Mutating a helical minibinder against a phage tail assembly protein

The starting design was a helical minibinder of 93 residues, modelled with its first two helices lying against a phage tail assembly protein from Gammaproteobacteria. All structures and binding effects described here were computed, and none was measured.

Target sequence, possibly one domain of the protein: MAKDKGAVKVIEPVTLDTPIKRGDTEITQVYVKKPNSGSLRGTSLTDLMGMDVVGLMKVLPRITNPSLTEVEIQNMDPADLVQLGSELVGFLLPKSALPGYQED

Starting binder: SRMKRRVFIMLVITEVQLEMIREAARMGGAGARELARLLANAVATARARAKYLEKQLAGNPEGMRYIRELREAADRGDVEGQVEALRKLHEAL

Folding the sequences together gives this model.
Amino acid sequence: MAKDKGAVKVIEPVTLDTPIKRGDTEITQVYVKKPNSGSLRGTSLTDLMGMDVVGLMKVLPRITNPSLTEVEIQNMDPADLVQLGSELVGFLLPKSALPGYQED
Amino acid sequence: SRMKRRVFIMLVITEVQLEMIREAARMGGAGARELARLLANAVATARARAKYLEKQLAGNPEGMRYIRELREAADRGDVEGQVEALRKLHEAL
Repeated sequence: MAKDKGAVKVIEPVTLDTPIKRGDTEITQVYVKKPNSGSLRGTSLTDLMGMDVVGLMKVLPRITNPSLTEVEIQNMDPADLVQLGSELVGFLLPKSALPGYQED
Repeated sequence: SRMKRRVFIMLVITEVQLEMIREAARMGGAGARELARLLANAVATARARAKYLEKQLAGNPEGMRYIRELREAADRGDVEGQVEALRKLHEAL
């Protein structure tokens, strides 16, 4: 089956506007994985839904691949941070809240 | 489409921010520090989104009109205006 309705189970990577440098290499793409209750430990779901930076700094290291550090998240381009946070929020929404976007 | 889904998620986030702001405002002086924090966060979030959306929708004049509305609402601290702009953009996609 060709690529027809997009990936069902895996979100496409987030391409960073501002690559994150690690020594001689750069992180240019980051996958955001579906969180579980352990990934969300120590955070308020309401604060994450509101894009609270402190909450994002706790959760994103646990669910990004490559795993970003809190320092990297703290210093990254705000547009990239908001994009990663939006991917996280997308996983927190029930499927009933997204009826028109089943697998985009 | 992928972009329509992303804008819908942005709308949901902004609506949550608005609800949090309204709750903090109802607390009066006891909520003043939280209200200021929530407003600053909403402005920063909307500006970052406008920057992202401008790149993604550069060839879409109707979309660019609503993105400008989003940026203008963010610049004046109008979170209700941010919701309205995102709702319009979502419907246009």

Along binder helix 1, Ile9, Val12, Ile13 and Val16 covered a largely nonpolar surface that included the target's Met49, Met51, Val89 and Leu93. Helix 2 crossed the target's Val82 and Gln83 and formed salt bridges with its Asp17, Asp52 and Asp77. Binder His90, on helix 4, reached target Tyr101. Each design was made from the running best and compared with it.

1. K55R left predicted binding essentially unchanged. Binder Lys55, on helix 2, had formed a salt bridge with target Asp17, and arginine kept it while also resting against that residue. Elsewhere, binder Arg6 lost its bridge to target Glu87. Either positive side chain seemed to serve, and the starting design remained the running best.

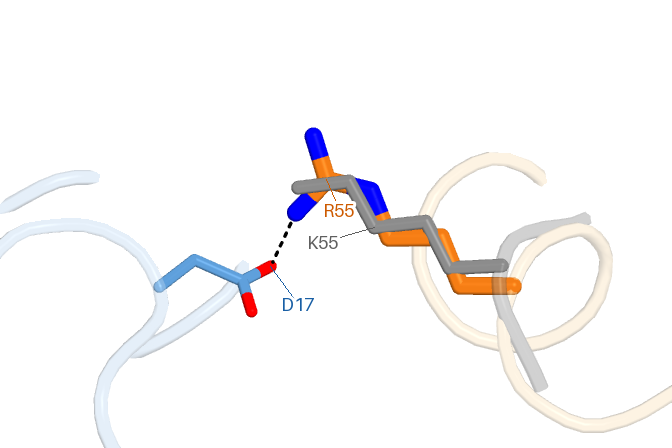
K55R beside target Asp17, with the old side chain in gray, the new one in orange and the target's residues in blue. Only one of the repeated predictions is pictured each time, with dashes for its possible hydrogen bonds; the text counts only contacts that most of the models share.

2. V16A/Q17R/Y52H gave a poorer predicted binder. On helix 1, Ala16 only grazed target Met49, where valine had packed, while Arg17 preserved glutamine's hydrogen bond to the backbone of target Gly50. On helix 2, His52 stayed against target Gln83 and added a hydrogen bond. Thinner nonpolar packing was a plausible cause, but the three mutations could not be separated.

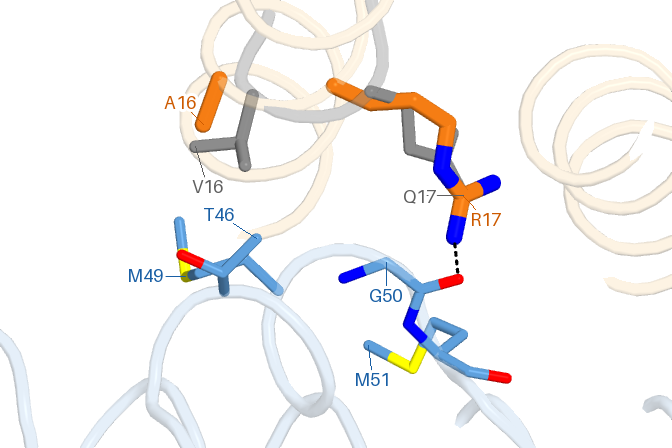
Q17R and V16A near target Thr46, Met49, Gly50 and Met51.

3. R2E was predicted to destabilize the complex. Arg2, at the start of binder helix 1, had lain against target Glu12. Glutamate put a negative charge close to both Glu12 and Glu87 of the target, and repulsion probably outweighed a new salt bridge from binder Arg5 to Glu87.

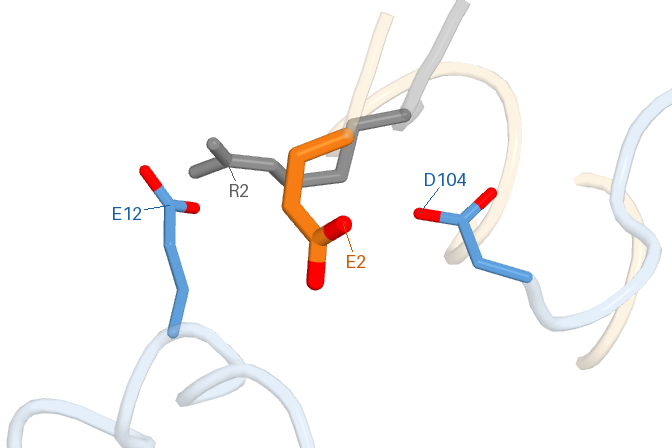
R2E with target Glu12 and Asp104.

4. With R5A, predicted affinity was lower. The long Arg5 side chain on helix 1 had rested on target Tyr101, whereas alanine met Pro99 instead. Binder Lys4 and Phe8 also left Tyr101, and His90 lost its hydrogen bond to it, suggesting that the arginine had helped organize this group.

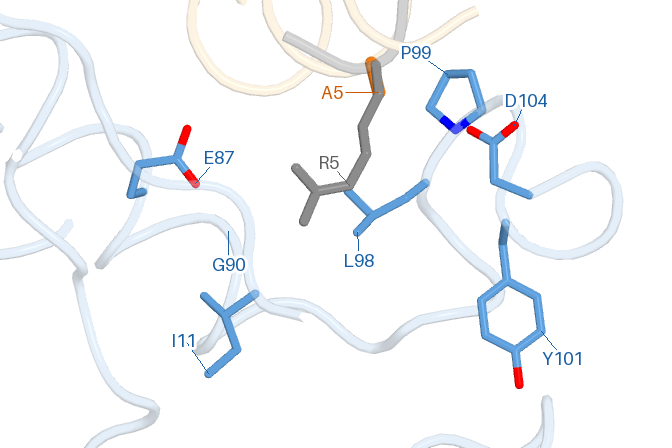
R5A among target residues including Glu87, Leu98, Pro99 and Tyr101.

5. V12A reduced predicted binding. Binder Val12, on helix 1, had packed against target Leu93, which alanine scarcely reached. No other contact changed, so the likely cost was the loss of buried nonpolar surface.

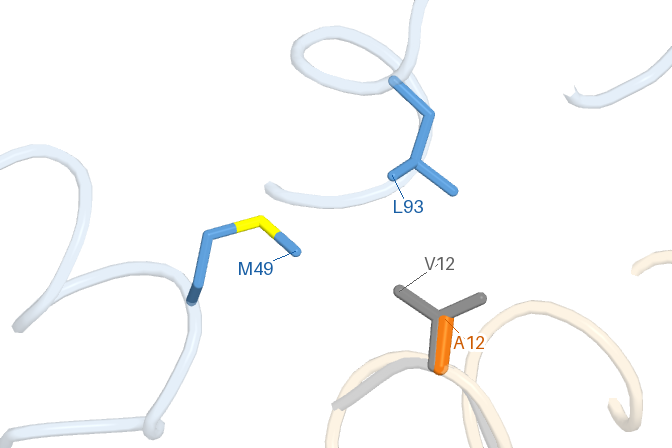
V12A with target Met49 and Leu93.

6. H90F was predicted to stabilize the complex, and became the running best. Histidine on helix 4 had touched and hydrogen-bonded to target Tyr101. Phenylalanine settled on target Pro99 instead, joined by binder Phe8. Binder Lys4 and Arg5 left Tyr101, and Arg6 lost its bridge to target Glu87. Aromatic rings sit well against proline, which may have more than paid for those losses.

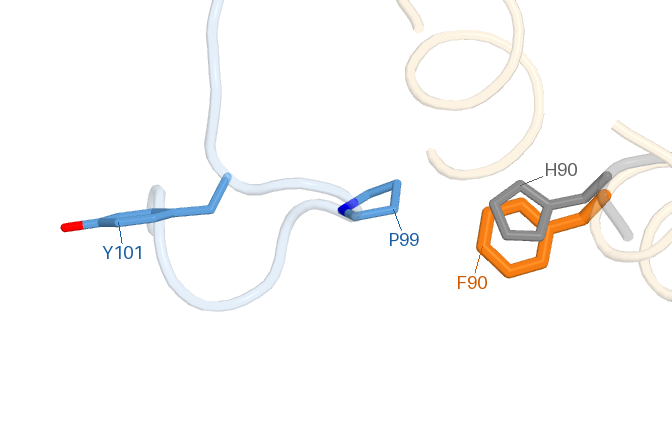
H90F with target Pro99 and Tyr101.

7. R6M lowered predicted affinity. In the running best, Arg6 on helix 1 formed a salt bridge with target Glu12. Methionine gave that up to lie against target Gln83 and Ser86, and binder Ala48 gained contact with target Pro78. The added packing apparently could not replace a positive charge near this acidic patch.

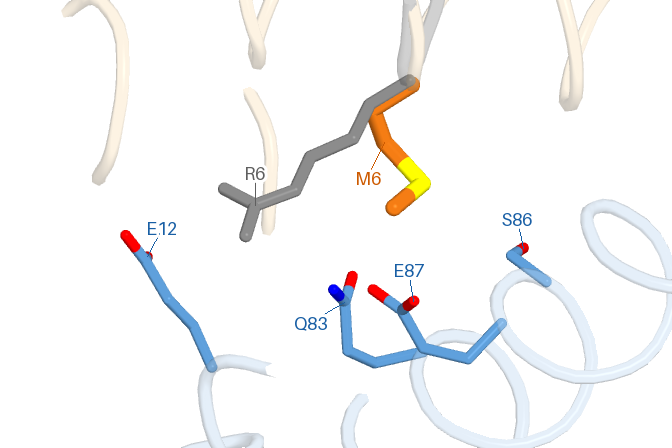
R6M with target Glu12, Gln83, Ser86 and Glu87.

8. R6M/A40P/F90H was a poorer predicted binder. Met6 again lacked the bridge to target Glu12, and His90 returned from target Pro99 to Tyr101. Both swaps had been unfavorable in single comparisons. Position 40 had no lasting target contact as either residue, and although proline can disrupt a helix, its share here was unknown.

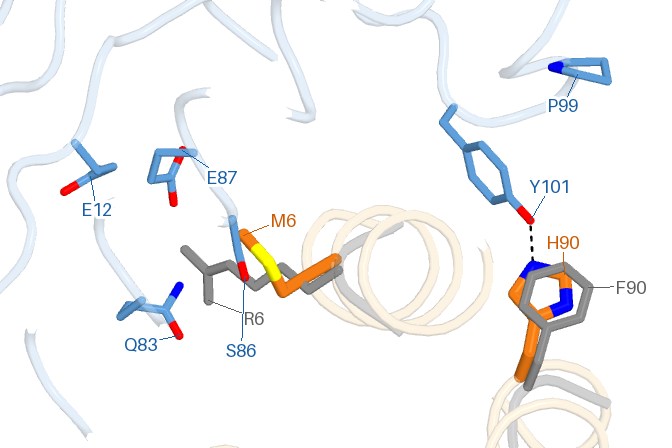
R6M and F90H with target Glu12, Gln83, Ser86, Glu87, Pro99 and Tyr101.

9. F8Y/M20Q/N60D improved predicted binding, and all three mutations entered the running best. On helix 1, Tyr8 kept phenylalanine's packing on target Ala97, Leu98 and Pro99 and added a hydrogen bond to the Ala97 backbone. Gln20 traded methionine's packing on target Thr46 for a hydrogen bond to its backbone. Loop position 60 had no consistent target contact before or after. The new bonds might have helped, but no mutation could be credited individually.

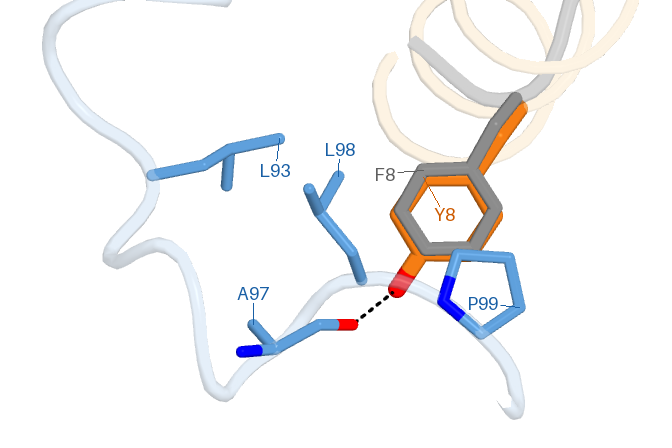
F8Y with target Leu93, Ala97, Leu98 and Pro99.

10. Predicted affinity was much lower with I9S. Ile9, on helix 1, had covered target Ser86, Val89 and Gly90. Serine made only glancing contacts, and binder Arg49 lost a hydrogen bond to target Ser86. A glycine leaves room on a helix surface for a bulky partner, and small, polar serine probably left that space unfilled.

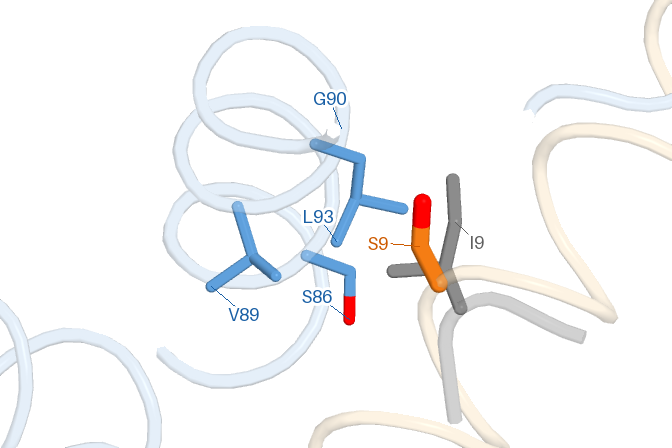
I9S with target Ser86, Val89, Gly90 and Leu93.

11. R49N was predicted to destabilize the complex greatly. From helix 2, Arg49 had lain across target Val82 and hydrogen-bonded to Ser86. Asparagine was perhaps too short to do both, but the variant could not be placed reliably on the target, so its contacts were unknown.

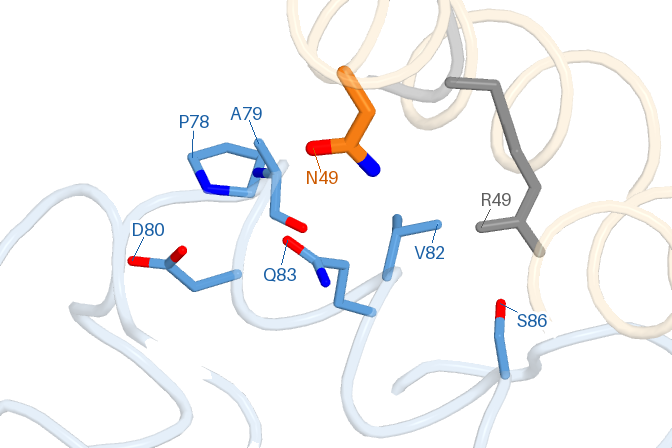
R49N overlaid on the earlier design's pose, near target Pro78, Val82, Gln83 and Ser86.

12. Q17R/N41Y/F90R gave a far poorer predicted binder, with no dependable binding position. Binder Gln17 had hydrogen-bonded to the backbone of target Gly50, Asn41 on helix 2 to that of Gly50 and Met51, and Phe90 had rested on target Pro99. Arginine at 17 had kept its bond in design 2, which cast some suspicion on the bulky Tyr41 or the charged Arg90 without singling out either.

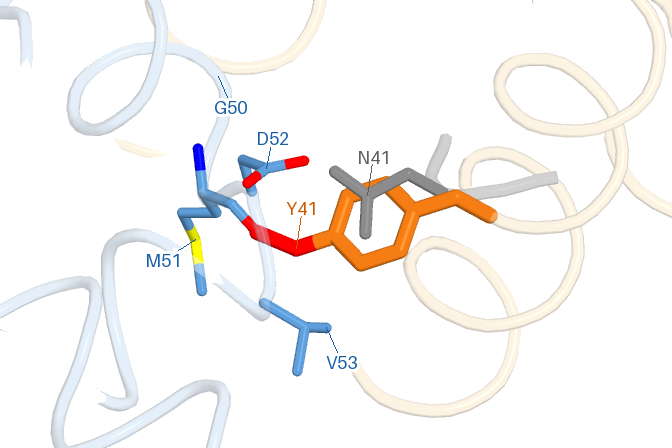
N41Y with target Gly50, Met51, Asp52 and Val53.

13. V16S sharply reduced predicted binding. Binder Val16 had packed against target Met49, and the serine variant yielded no trustworthy arrangement of the two chains. A small hydroxyl-bearing residue was presumably a poor partner for methionine's nonpolar side chain.

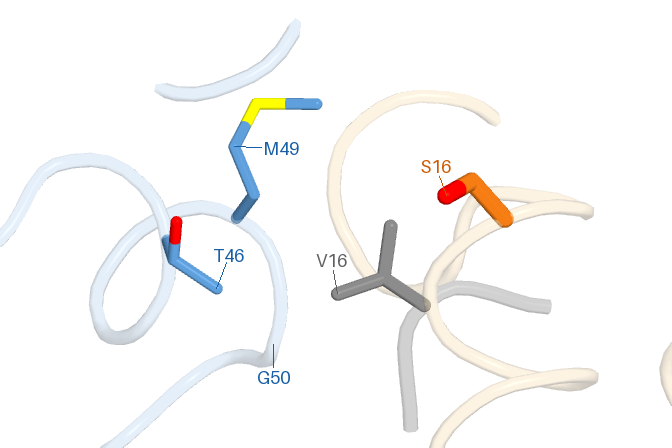
V16S overlaid on the earlier design's pose, with target Thr46, Met49 and Gly50.

14. For V12I/V16T/Q17D, predicted affinity was far lower and the binder's placement uncertain. These helix 1 positions had contacted target Leu93, Met49 and Gly50, respectively. Threonine brought polarity to position 16, and aspartate was shorter than glutamine and unable to donate a side-chain hydrogen bond. Either might have hurt, as might the larger isoleucine.

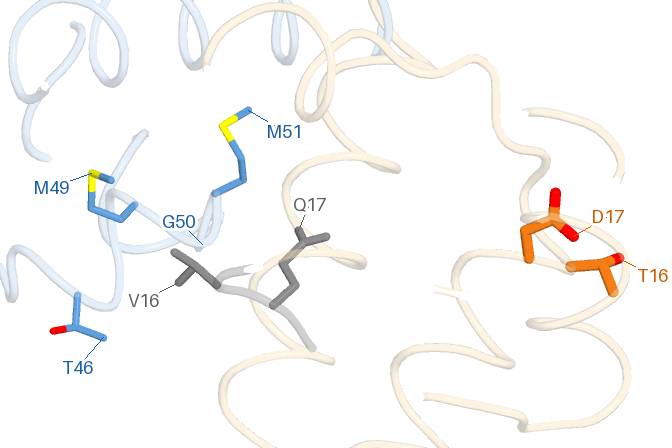
Q17D and V16T overlaid on the earlier design's pose, with target Thr46, Met49, Gly50 and Met51.

15. A48G produced a better predicted binder and was carried forward as the running best. Ala48 on helix 2 had packed against target Val82, which glycine only brushed. Binder Met10 now reached target Val82 and Ser86, and Val16 reached Gly50, while binder Val12 left Leu93 and Arg49 left Val82 and Ser86. Glycine usually costs helix stability, but removing the methyl group may have let the binder settle into a better fit.

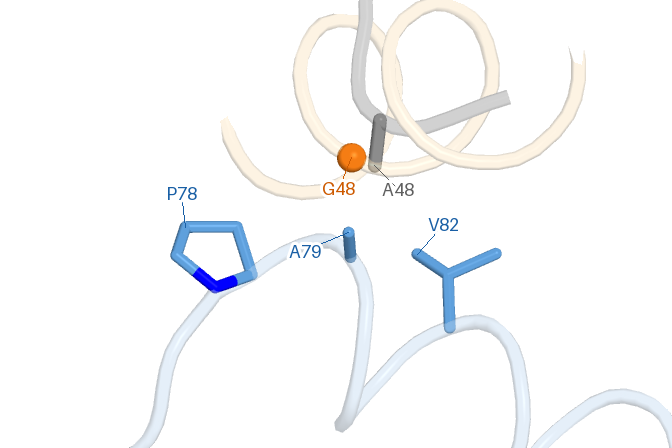
A48G with target Pro78, Ala79 and Val82.

16. R37F was predicted to destabilize the complex strongly. Arg37, on helix 2, had formed salt bridges with target Asp47 and Asp52, whereas phenylalanine merely leaned on Asp52. Binder Met10 also lost its packing, and Asn41 its hydrogen bond to the backbone of target Val53. An uncharged ring probably left those carboxylates without a suitable partner.

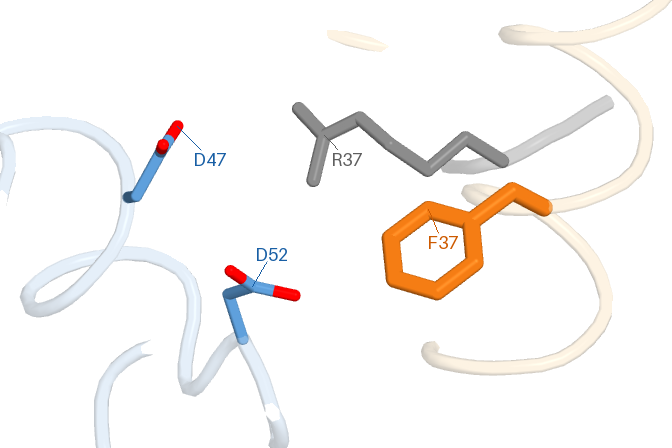
R37F with target Asp47 and Asp52.

17. Predicted binding was about the same after Y8F, so the running best kept tyrosine. By this stage binder Tyr8 lay on target Leu98 and Pro99 without its earlier hydrogen bond. Phenylalanine held that packing and also touched Ala97, suggesting that the hydroxyl contributed little here.

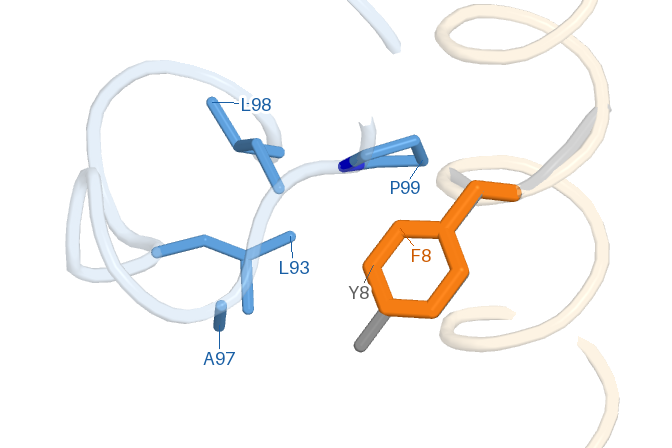
Y8F with target Leu93, Ala97, Leu98 and Pro99.

18. N41V greatly lowered predicted affinity. Binder Asn41 had rested on target Asp52 and hydrogen-bonded to the backbone of Met51 and Val53. Valine, which has no amide to offer, made no lasting contact. The binder shifted, with its Ile13 leaving target Gly50 and its Thr45 leaving Met51, so the asparagine had probably helped fix its position.

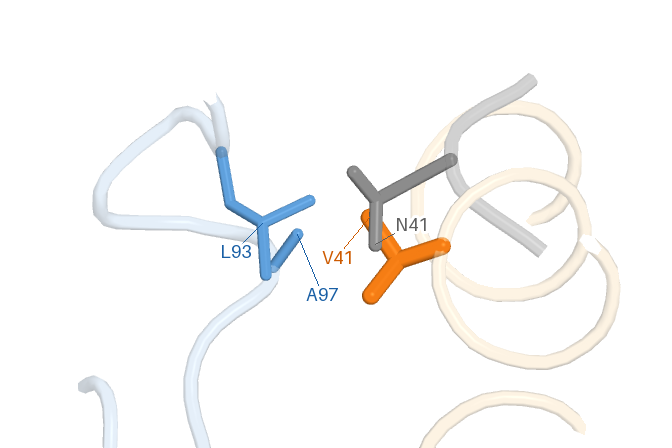
N41V, with the previous binder overlaid on the variant's pose and target Leu93 and Ala97 drawn.

The best overall was design 15, carrying F8Y/M20Q/A48G/N60D/H90F. It was a far better predicted binder than the starting design, and its interface was modelled with confidence.

Final binder: SRMKRRVYIMLVITEVQLEQIREAARMGGAGARELARLLANAVATARGRAKYLEKQLAGDPEGMRYIRELREAADRGDVEGQVEALRKLFEAL

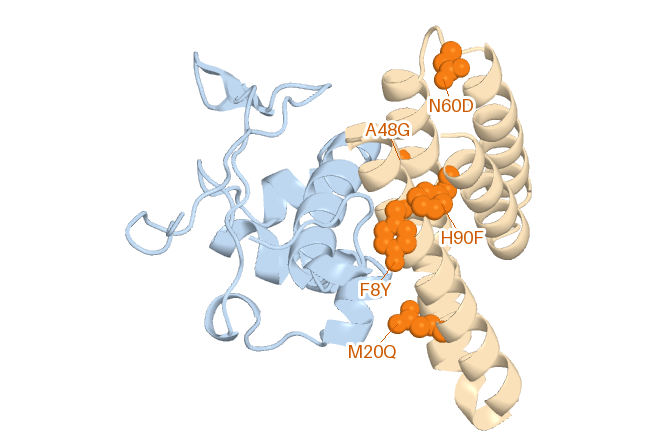
The final complex, with the target in pale blue, the binder in pale orange and side chains that differ from the start as orange spheres.

The predictions favored a nonpolar face on binder helix 1: isoleucine at 9 over target Ser86, Val89 and Gly90, and valine at 16 against Met49, with the unmutated Met10 and Ile13 packing between them. Valine also beat alanine at 12, although its contact later faded. Near target Pro99, they favored phenylalanine over histidine at binder position 90, and accepted either phenylalanine or tyrosine at 8. Glycine was preferred to alanine at 48, beside target Val82.

Around that core, the predictions favored positive charge facing the target's acids: arginine at binder position 37 for Asp47 and Asp52, arginine at 2 and 6 near Glu12, and lysine or arginine at 55 for Asp17. The target's backbone around Met51 suited binder Asn41, while Gln17 and Gln20 made similar bonds that were never tested alone. The changes to avoid were small polar residues at 9 or 16, nonpolar ones at 6, 37 or 41, negative charge at 2, and shortening Arg5 or Arg49, though those two arginines were tested only before their contacts changed.